Nanobody variants against an alphaproteobacterial PAS domain-containing protein

The starting design is a 114-residue nanobody (VHH) with no confidently modelled position on its target, a PAS domain-containing protein from Alphaproteobacteria. The target sequence may be just one domain of that protein. All structures here are computed, and each verdict rests on a predicted interface, not on a measured affinity.

Target: MDLAESQTFNGIDEDARHLMEAHAPSAGRATAAPAFGPRALSDFFTYWSSLPRANGAPDATGFDPLALTLWLPDTTIMEIHRPADIRFRLVGTRVAERMTHDPTGTNMLDMLAPETRAQVCRDMHEIAYRPCGYHACYVNVYGSGRVSHVQSLYLPLAAPAGHPPRMIAVHAPEEAVEYQPPADRTVCATSIDEIVWVDVGRGVPG

Starting design: DVQLQESGGGLVQAGGSLRLSCAASGSTVKIITMGWWRQAPGKEREFVARITSSGRTNLADSVKGRFTISIDSAENTLALQMNRLKPEDTAVYYCFAFNRRVYWGQGTQVTVSS

Structure prediction before any mutation:
Amino acid sequence: MDLAESQTFNGIDEDARHLMEAHAPSAGRATAAPAFGPRALSDFFTYWSSLPRANGAPDATGFDPLALTLWLPDTTIMEIHRPADIRFRLVGTRVAERMTHDPTGTNMLDMLAPETRAQVCRDMHEIAYRPCGYHACYVNVYGSGRVSHVQSLYLPLAAPAGHPPRMIAVHAPEEAVEYQPPADRTVCATSIDEIVWVDVGRGVPG
Amino acid sequence: DVQLQESGGGLVQAGGSLRLSCAASGSTVKIITMGWWRQAPGKEREFVARITSSGRTNLADSVKGRFTISIDSAENTLALQMNRLKPEDTAVYYCFAFNRRVYWGQGTQVTVSS
């Protein structure tokens, strides 16, 4: 069965099935009570957890407008349009500055190192569809040449009816560990140091 | 910085009522959201209720219909009316407030006897 014979959900299911069959969700610790080093992540988790939920996740209209603007510079919002098309709907200004461009509207998978791309794609589907949370520690190599560890917390968002599944992430980059020669583009998740799955009411992978 | 002080905890029989209060002080900035979390022994802190400065509320499913949250914005005082209390409501109740970051109170013990 090729993708051309599938309706949109069937085609998405087929691409997702391939990625899921090739990769199990990342091995990692699981917790309903995550501990975050960066205060921004713990404050965000506390706030997100206080919001009214539908089907396991809050929607964006449940956020207080002023609260959302306080986190926005360090956030991204993604939607799963196709199994291998996880599109940035919003990229915060500090995130965009680190990448030296605004990747809004592009596929986040294209920014990932080839070695981690399939695994991260698989993990993003768990976040959006189970749903569940995801705390990752990983390495980015920015177009500027900066190499930094980043801690990110991904949490599901409910999408409006008829819209693709969504997730929101808050990113906490650490000090640069080295600088490499500048490059044409940023490569994210060149290695993944740790994954912690966060149970937000519907269990976790594994 | 915001400082939060809870009061109103205590021992009550199942089916009874308590009213918790949380006073906020030390802040010159507008608090966006206030609310309550609770922690039973050996368990993680869990959400109970929140209210925004615009009056929008959210309560955990386990307390809907029994608990009511309100705020007196002129005095920066948060209240949680807890009715038809159950032994499962036994916990330390923490006030929280959000303004750019989350602030926590020291907690007040609520014990519901069978």

Residues are numbered sequentially along each chain, not by an antibody scheme. Every change is made in the binder, and each variant is compared with its parent, the best design so far.

Variant 1. R50→K shortens a basic side chain in CDR2, whose contacts are unknown because the parent has no settled pose. Predicted affinity is lower, and the starting design remains the parent. The variant has no dependable pose either, so contacts cannot explain the difference.

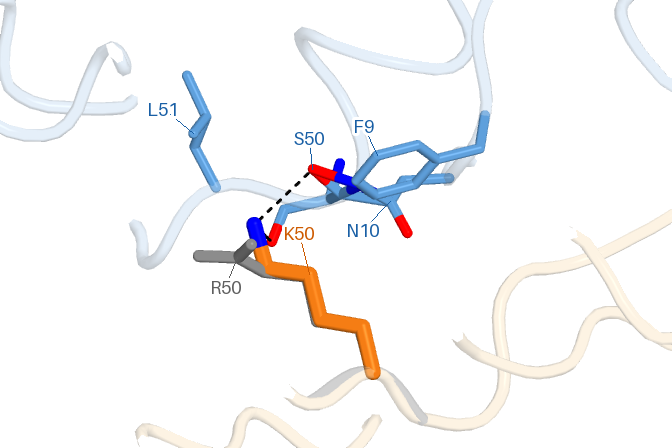
R50→K near target F9, N10, S50 and L51, with the old binder laid onto the new pose, the old side chain gray, the new one orange and target residues blue. The close-ups each come from a single predicted structure, whose polar contacts are dashed; the text follows the consensus of the predictions, so the two can differ.

Variant 2. F98→L replaces an aromatic ring in CDR3, again with no known contacts. The change is predicted to boost binding greatly, and this variant becomes the parent. The complex now has a well-defined pose, with L98 against the target's helical residues Y47, L70 and W71. Leucine probably fits this hydrophobic patch in a way that the larger, rigid ring cannot.

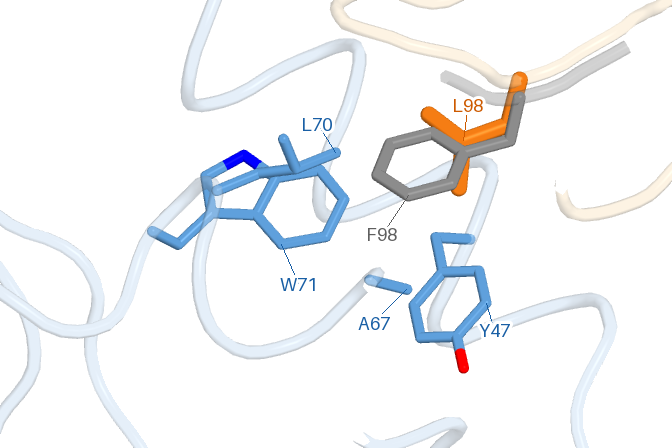
F98→L with target Y47, A67, L70 and W71.

Variant 3. V102→F enlarges a CDR3 residue that rests on target D43 and T46 and makes backbone hydrogen bonds to target R39 and D43. Predicted affinity is far lower, so V102 stays. The variant has no reliable pose. The ring likely lacks room against the helix and may push the binder's backbone away from its partners.

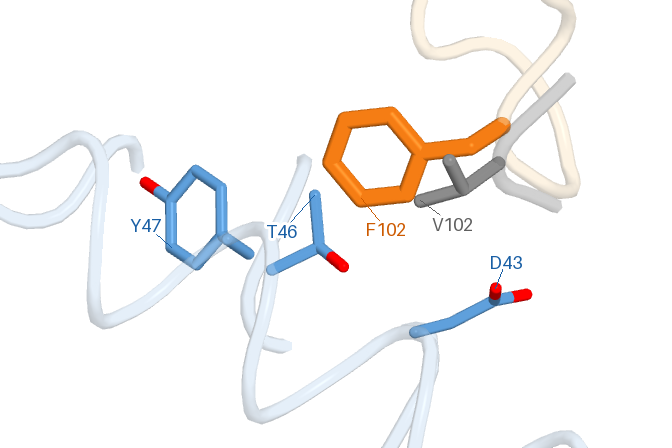
V102→F with target D43, T46 and Y47.

Variant 4. R101→E reverses the charge of a CDR3 residue that lies against target R39, positive beside positive. This is predicted to destabilize the complex severely and is dropped. The model can no longer place the binder with confidence. Although glutamate could pair with R39, target D43 is also nearby and may repel it.

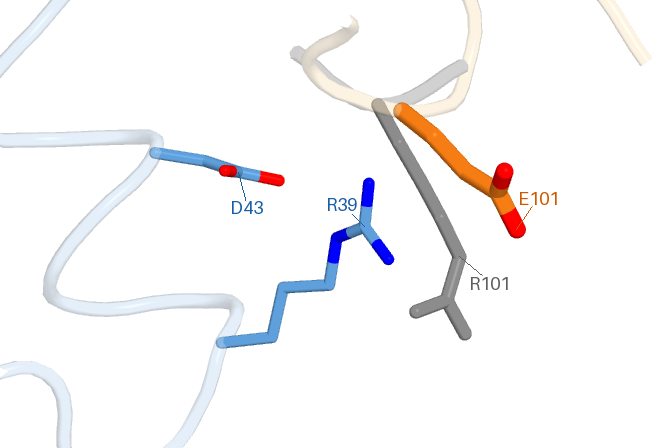
R101→E laid onto the parent's pose, with target R39 and D43.

Variant 5. R56→Y changes a CDR2 arginine that forms a salt bridge with D64 in a target loop. The substitution is predicted to diminish binding sharply, and the parent stands. No clear pose survives. The bulky ring may suit this spot poorly, though this variant cannot separate that from the loss of the salt bridge.

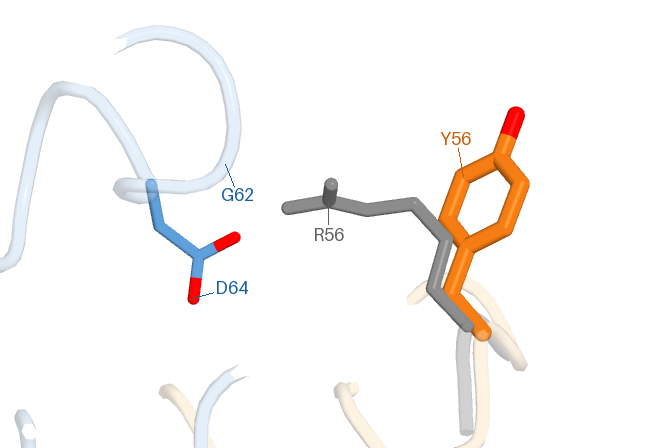
R56→Y with target G62 and D64.

Variant 6. N99→A trims a CDR3 residue that only grazes target L70. Predicted affinity is higher, and the change is carried forward. A99 is just as peripheral, but binder K30 now lies against target L66. Removing the polar amide may let the loops settle better, an indirect effect that the contacts do not establish.

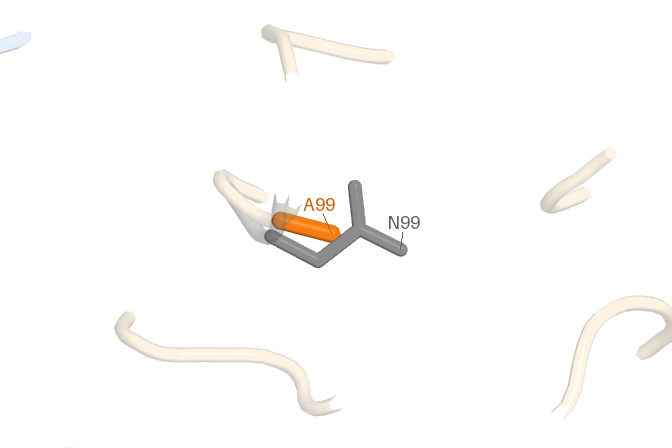
N99→A, with no target residue close enough to be drawn.

Variant 7. N58→G removes a CDR2 side chain that hydrogen-bonds to the backbone of target S50 and L51 and leans on P52. The complex is predicted to be strongly destabilized, so N58 is retained. G58 makes no steady contact. Binder I32 gains target L70, but binder T33 loses target Y47, and framework E44 loses its hydrogen bonds to target T31 and A32. The amide probably anchors the binder where the target's helix runs into a loop.

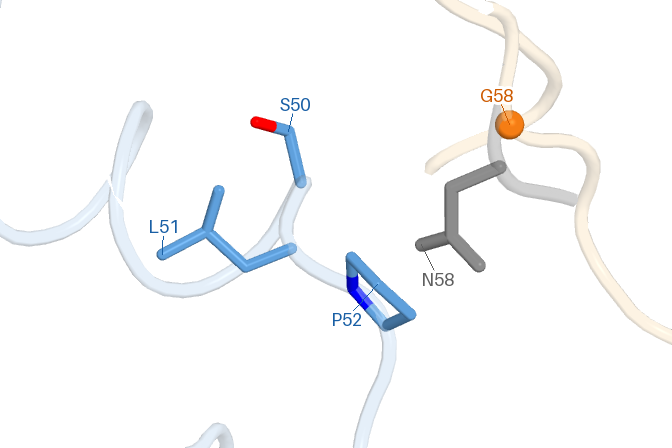
N58→G with target S50, L51 and P52.

Variant 8. K30→R exchanges basic residues in CDR1, where lysine touches target L66. Predicted affinity is essentially unchanged, and the parent keeps K30. Arginine makes the same contact, presumably because either long side chain can lay its carbon stem against the leucine.

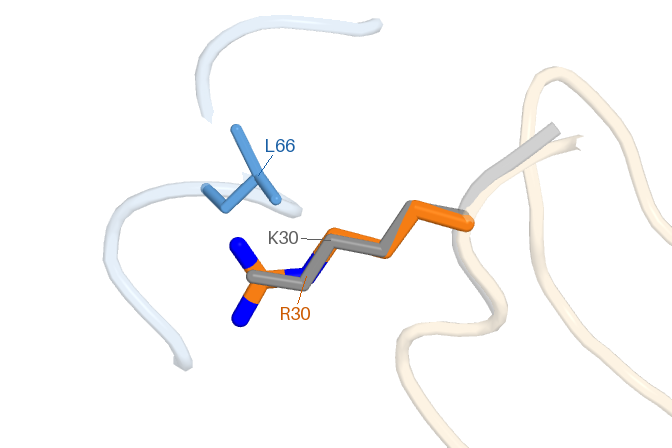
K30→R with target L66.

Variant 9. R101→D puts a short acid in place of the arginine that rests on target R39. Predicted affinity falls steeply, and the variant is set aside. As with glutamate, the pose becomes uncertain. Both acids may suffer from the closeness of target D43, and both offer less surface for packing on R39.

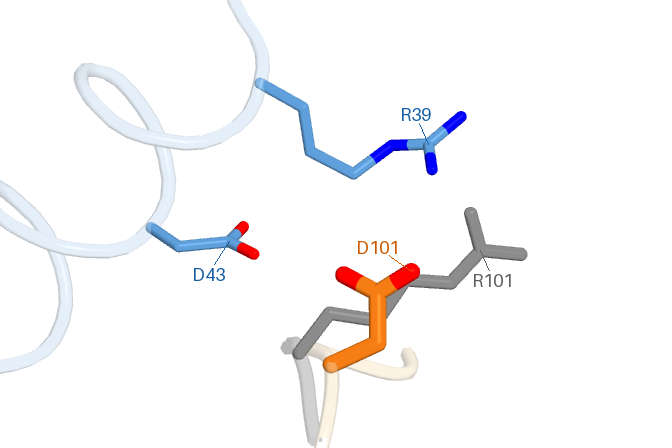
R101→D laid onto the parent's pose, with target R39 and D43.

Variant 10. L98→V shortens the CDR3 side chain seated on target Y47, L70 and W71. This is predicted to diminish binding, so leucine stays. V98 only brushes target Y47, A67 and L70, while binder K30 loses target L66 and binder V102 loses target T46. Valine seems too short to fill the patch, which makes leucine the best fit of the three residues tried.

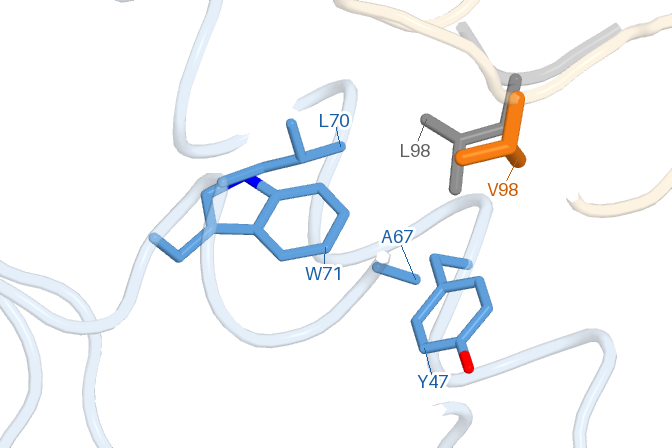
L98→V with target Y47, A67, L70 and W71.

Variant 11. R56→S and R100→Q remove two positive charges: R56 in CDR2 pairs with target D64, and R100 in CDR3 skims target L70. Together they are predicted to stabilize the complex, and both enter the parent. S56 has no lasting target contact, and Q100 still only skims L70. The contacts do not explain the gain, and neither change can be credited alone. The salt bridge appears dispensable in this pairing, which suggests that tyrosine's bulk mattered in variant 5.

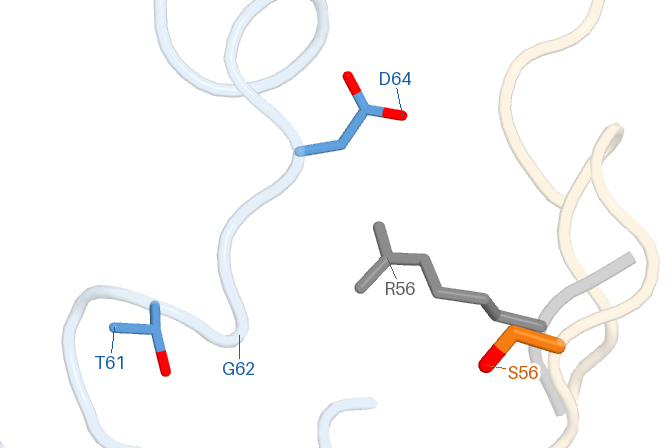
R56→S with target T61, G62 and D64.

Variant 12. R50→L and A99→D are made together. R50 in CDR2 lies on target S50 and hydrogen-bonds to its backbone, while A99 in CDR3 has marginal contact with target L70. Predicted affinity is much lower, and neither change is kept. The binder takes a different pose, with L50 on target Y129 and D99 making a backbone hydrogen bond with target R122. Losing the arginine's hydrogen bond or placing a charge near the hydrophobic patch could each disfavor the original site.

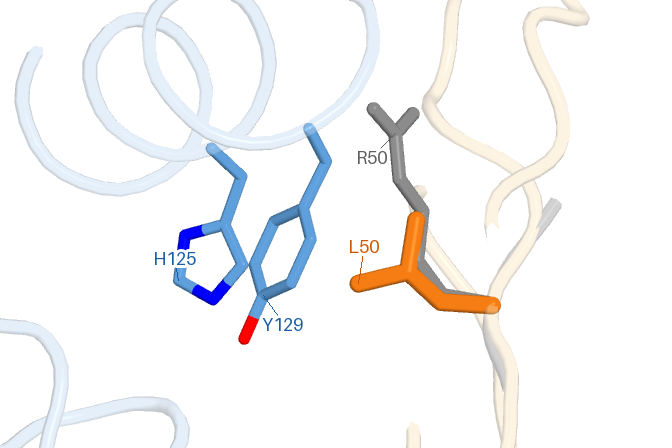
R50→L with target H125 and Y129, the old binder laid onto the new pose.

Variant 13. T33→W enlarges a CDR1 residue that sits on target Y47, and N58→D alters the CDR2 amide that grips target S50, L51 and P52. The pair is predicted to diminish binding greatly and is discarded. The binder's placement becomes unreliable. Tryptophan may crowd Y47, and aspartate cannot donate hydrogen bonds to backbone carbonyls, so either could be responsible.

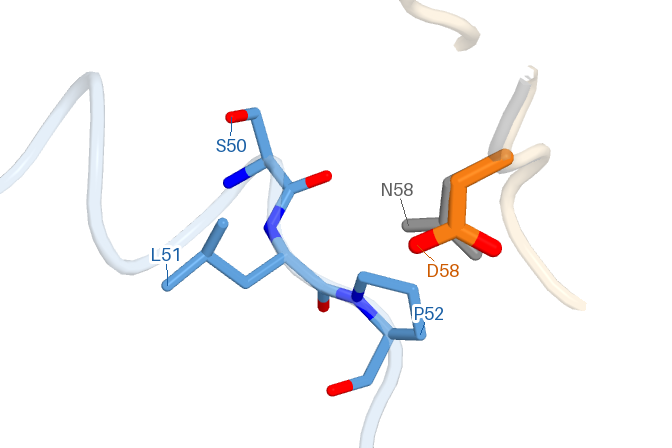
N58→D laid onto the parent's pose, with target S50, L51 and P52.

Variant 14. K30→L and T33→L make CDR1 more hydrophobic. In this parent K30 lightly touches target L66, and T33 rests on target Y47. The changes are predicted to destabilize the complex heavily, leaving the parent as it is. No convincing pose emerges. Both variants that enlarge T33 fare poorly, hinting at limited room, but each includes a second change.

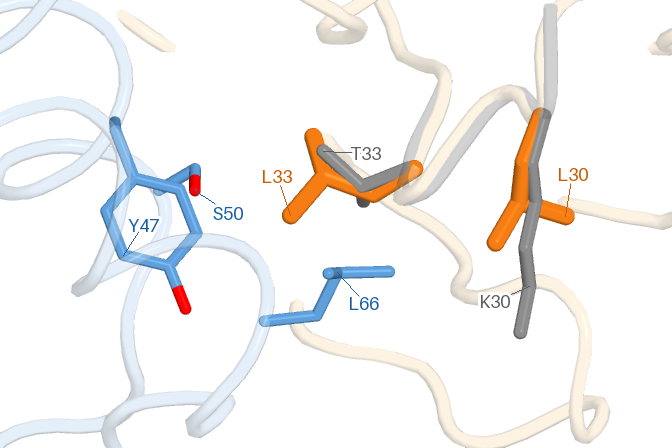
K30→L and T33→L laid onto the parent's pose, with target Y47, S50 and L66.

Variant 15. R101→F substitutes a neutral ring for the CDR3 arginine alongside target R39. Predicted affinity is lower, though the drop is milder than with the acids, and R101 remains. F101 still packs on R39, and binder V102 regains a backbone hydrogen bond to it. These contacts do not account for the decline. Arginine's charge may help through longer-range attraction to target D43.

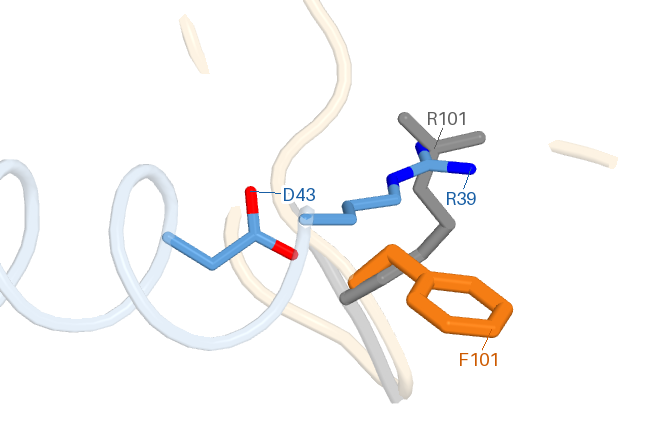
R101→F with target R39 and D43.

Variant 16. I32→P changes a CDR1 residue that spans target D64, L66 and A67. It is predicted to diminish binding substantially and is not adopted. P32 hardly reaches D64, and although binder L98 picks up target A67, binder E44 loses its packing on target A32. Proline likely covers too little of this surface and may also distort the loop.

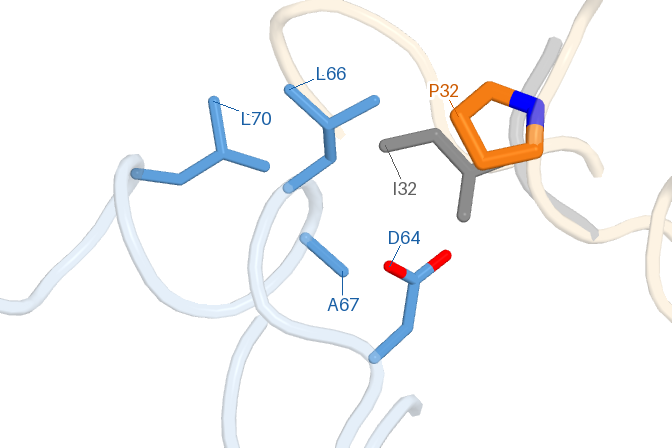
I32→P with target D64, L66, A67 and L70.

The best design overall is variant 11, carrying F98→L, N99→A, R56→S and R100→Q. Its interface is confidently modelled, and its predicted affinity is far higher than that of the starting design.

Final design: DVQLQESGGGLVQAGGSLRLSCAASGSTVKIITMGWWRQAPGKEREFVARITSSGSTNLADSVKGRFTISIDSAENTLALQMNRLKPEDTAVYYCFALAQRVYWGQGTQVTVSS

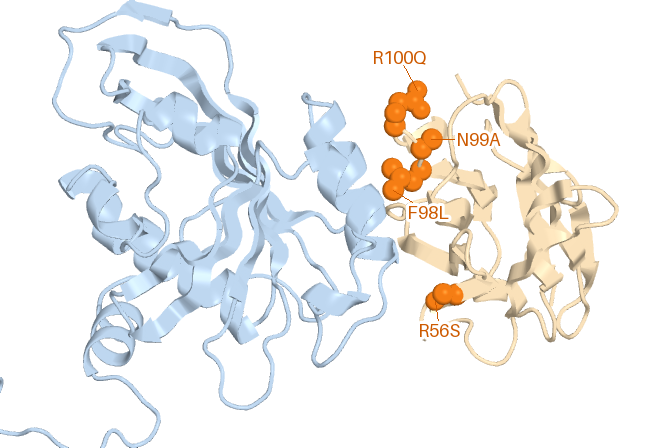
The whole final complex, with the target pale blue, the binder pale orange and side chains that differ from the start as orange spheres.

For this target, the predictions favor a binder that fits its helical surface closely. A medium-sized aliphatic side chain, leucine at binder position 98, suits target Y47, L70 and W71. Binder I32 covers target D64, L66 and A67, and compact V102 lies against target D43 and T46, with a backbone hydrogen bond to D43. Binder N58 and R50 supply hydrogen bonds to the target backbone around S50, and arginine is preferred at 101 despite neighboring target R39.

The modelled interface also uses binder W37, F96 and W104 on target T46, binder F47 on target S49 and S50, and binder E44 on target T31 to A33, though none of these was varied. At the binder's margins, the predictions favor alanine at 99 and the neutral pair S56 and Q100, and accept lysine or arginine at 30. They disfavor aromatic rings at 56, 98, 101 and 102, acids at 101, valine at 98, glycine at 58, proline at 32 and, less certainly, larger residues at 33.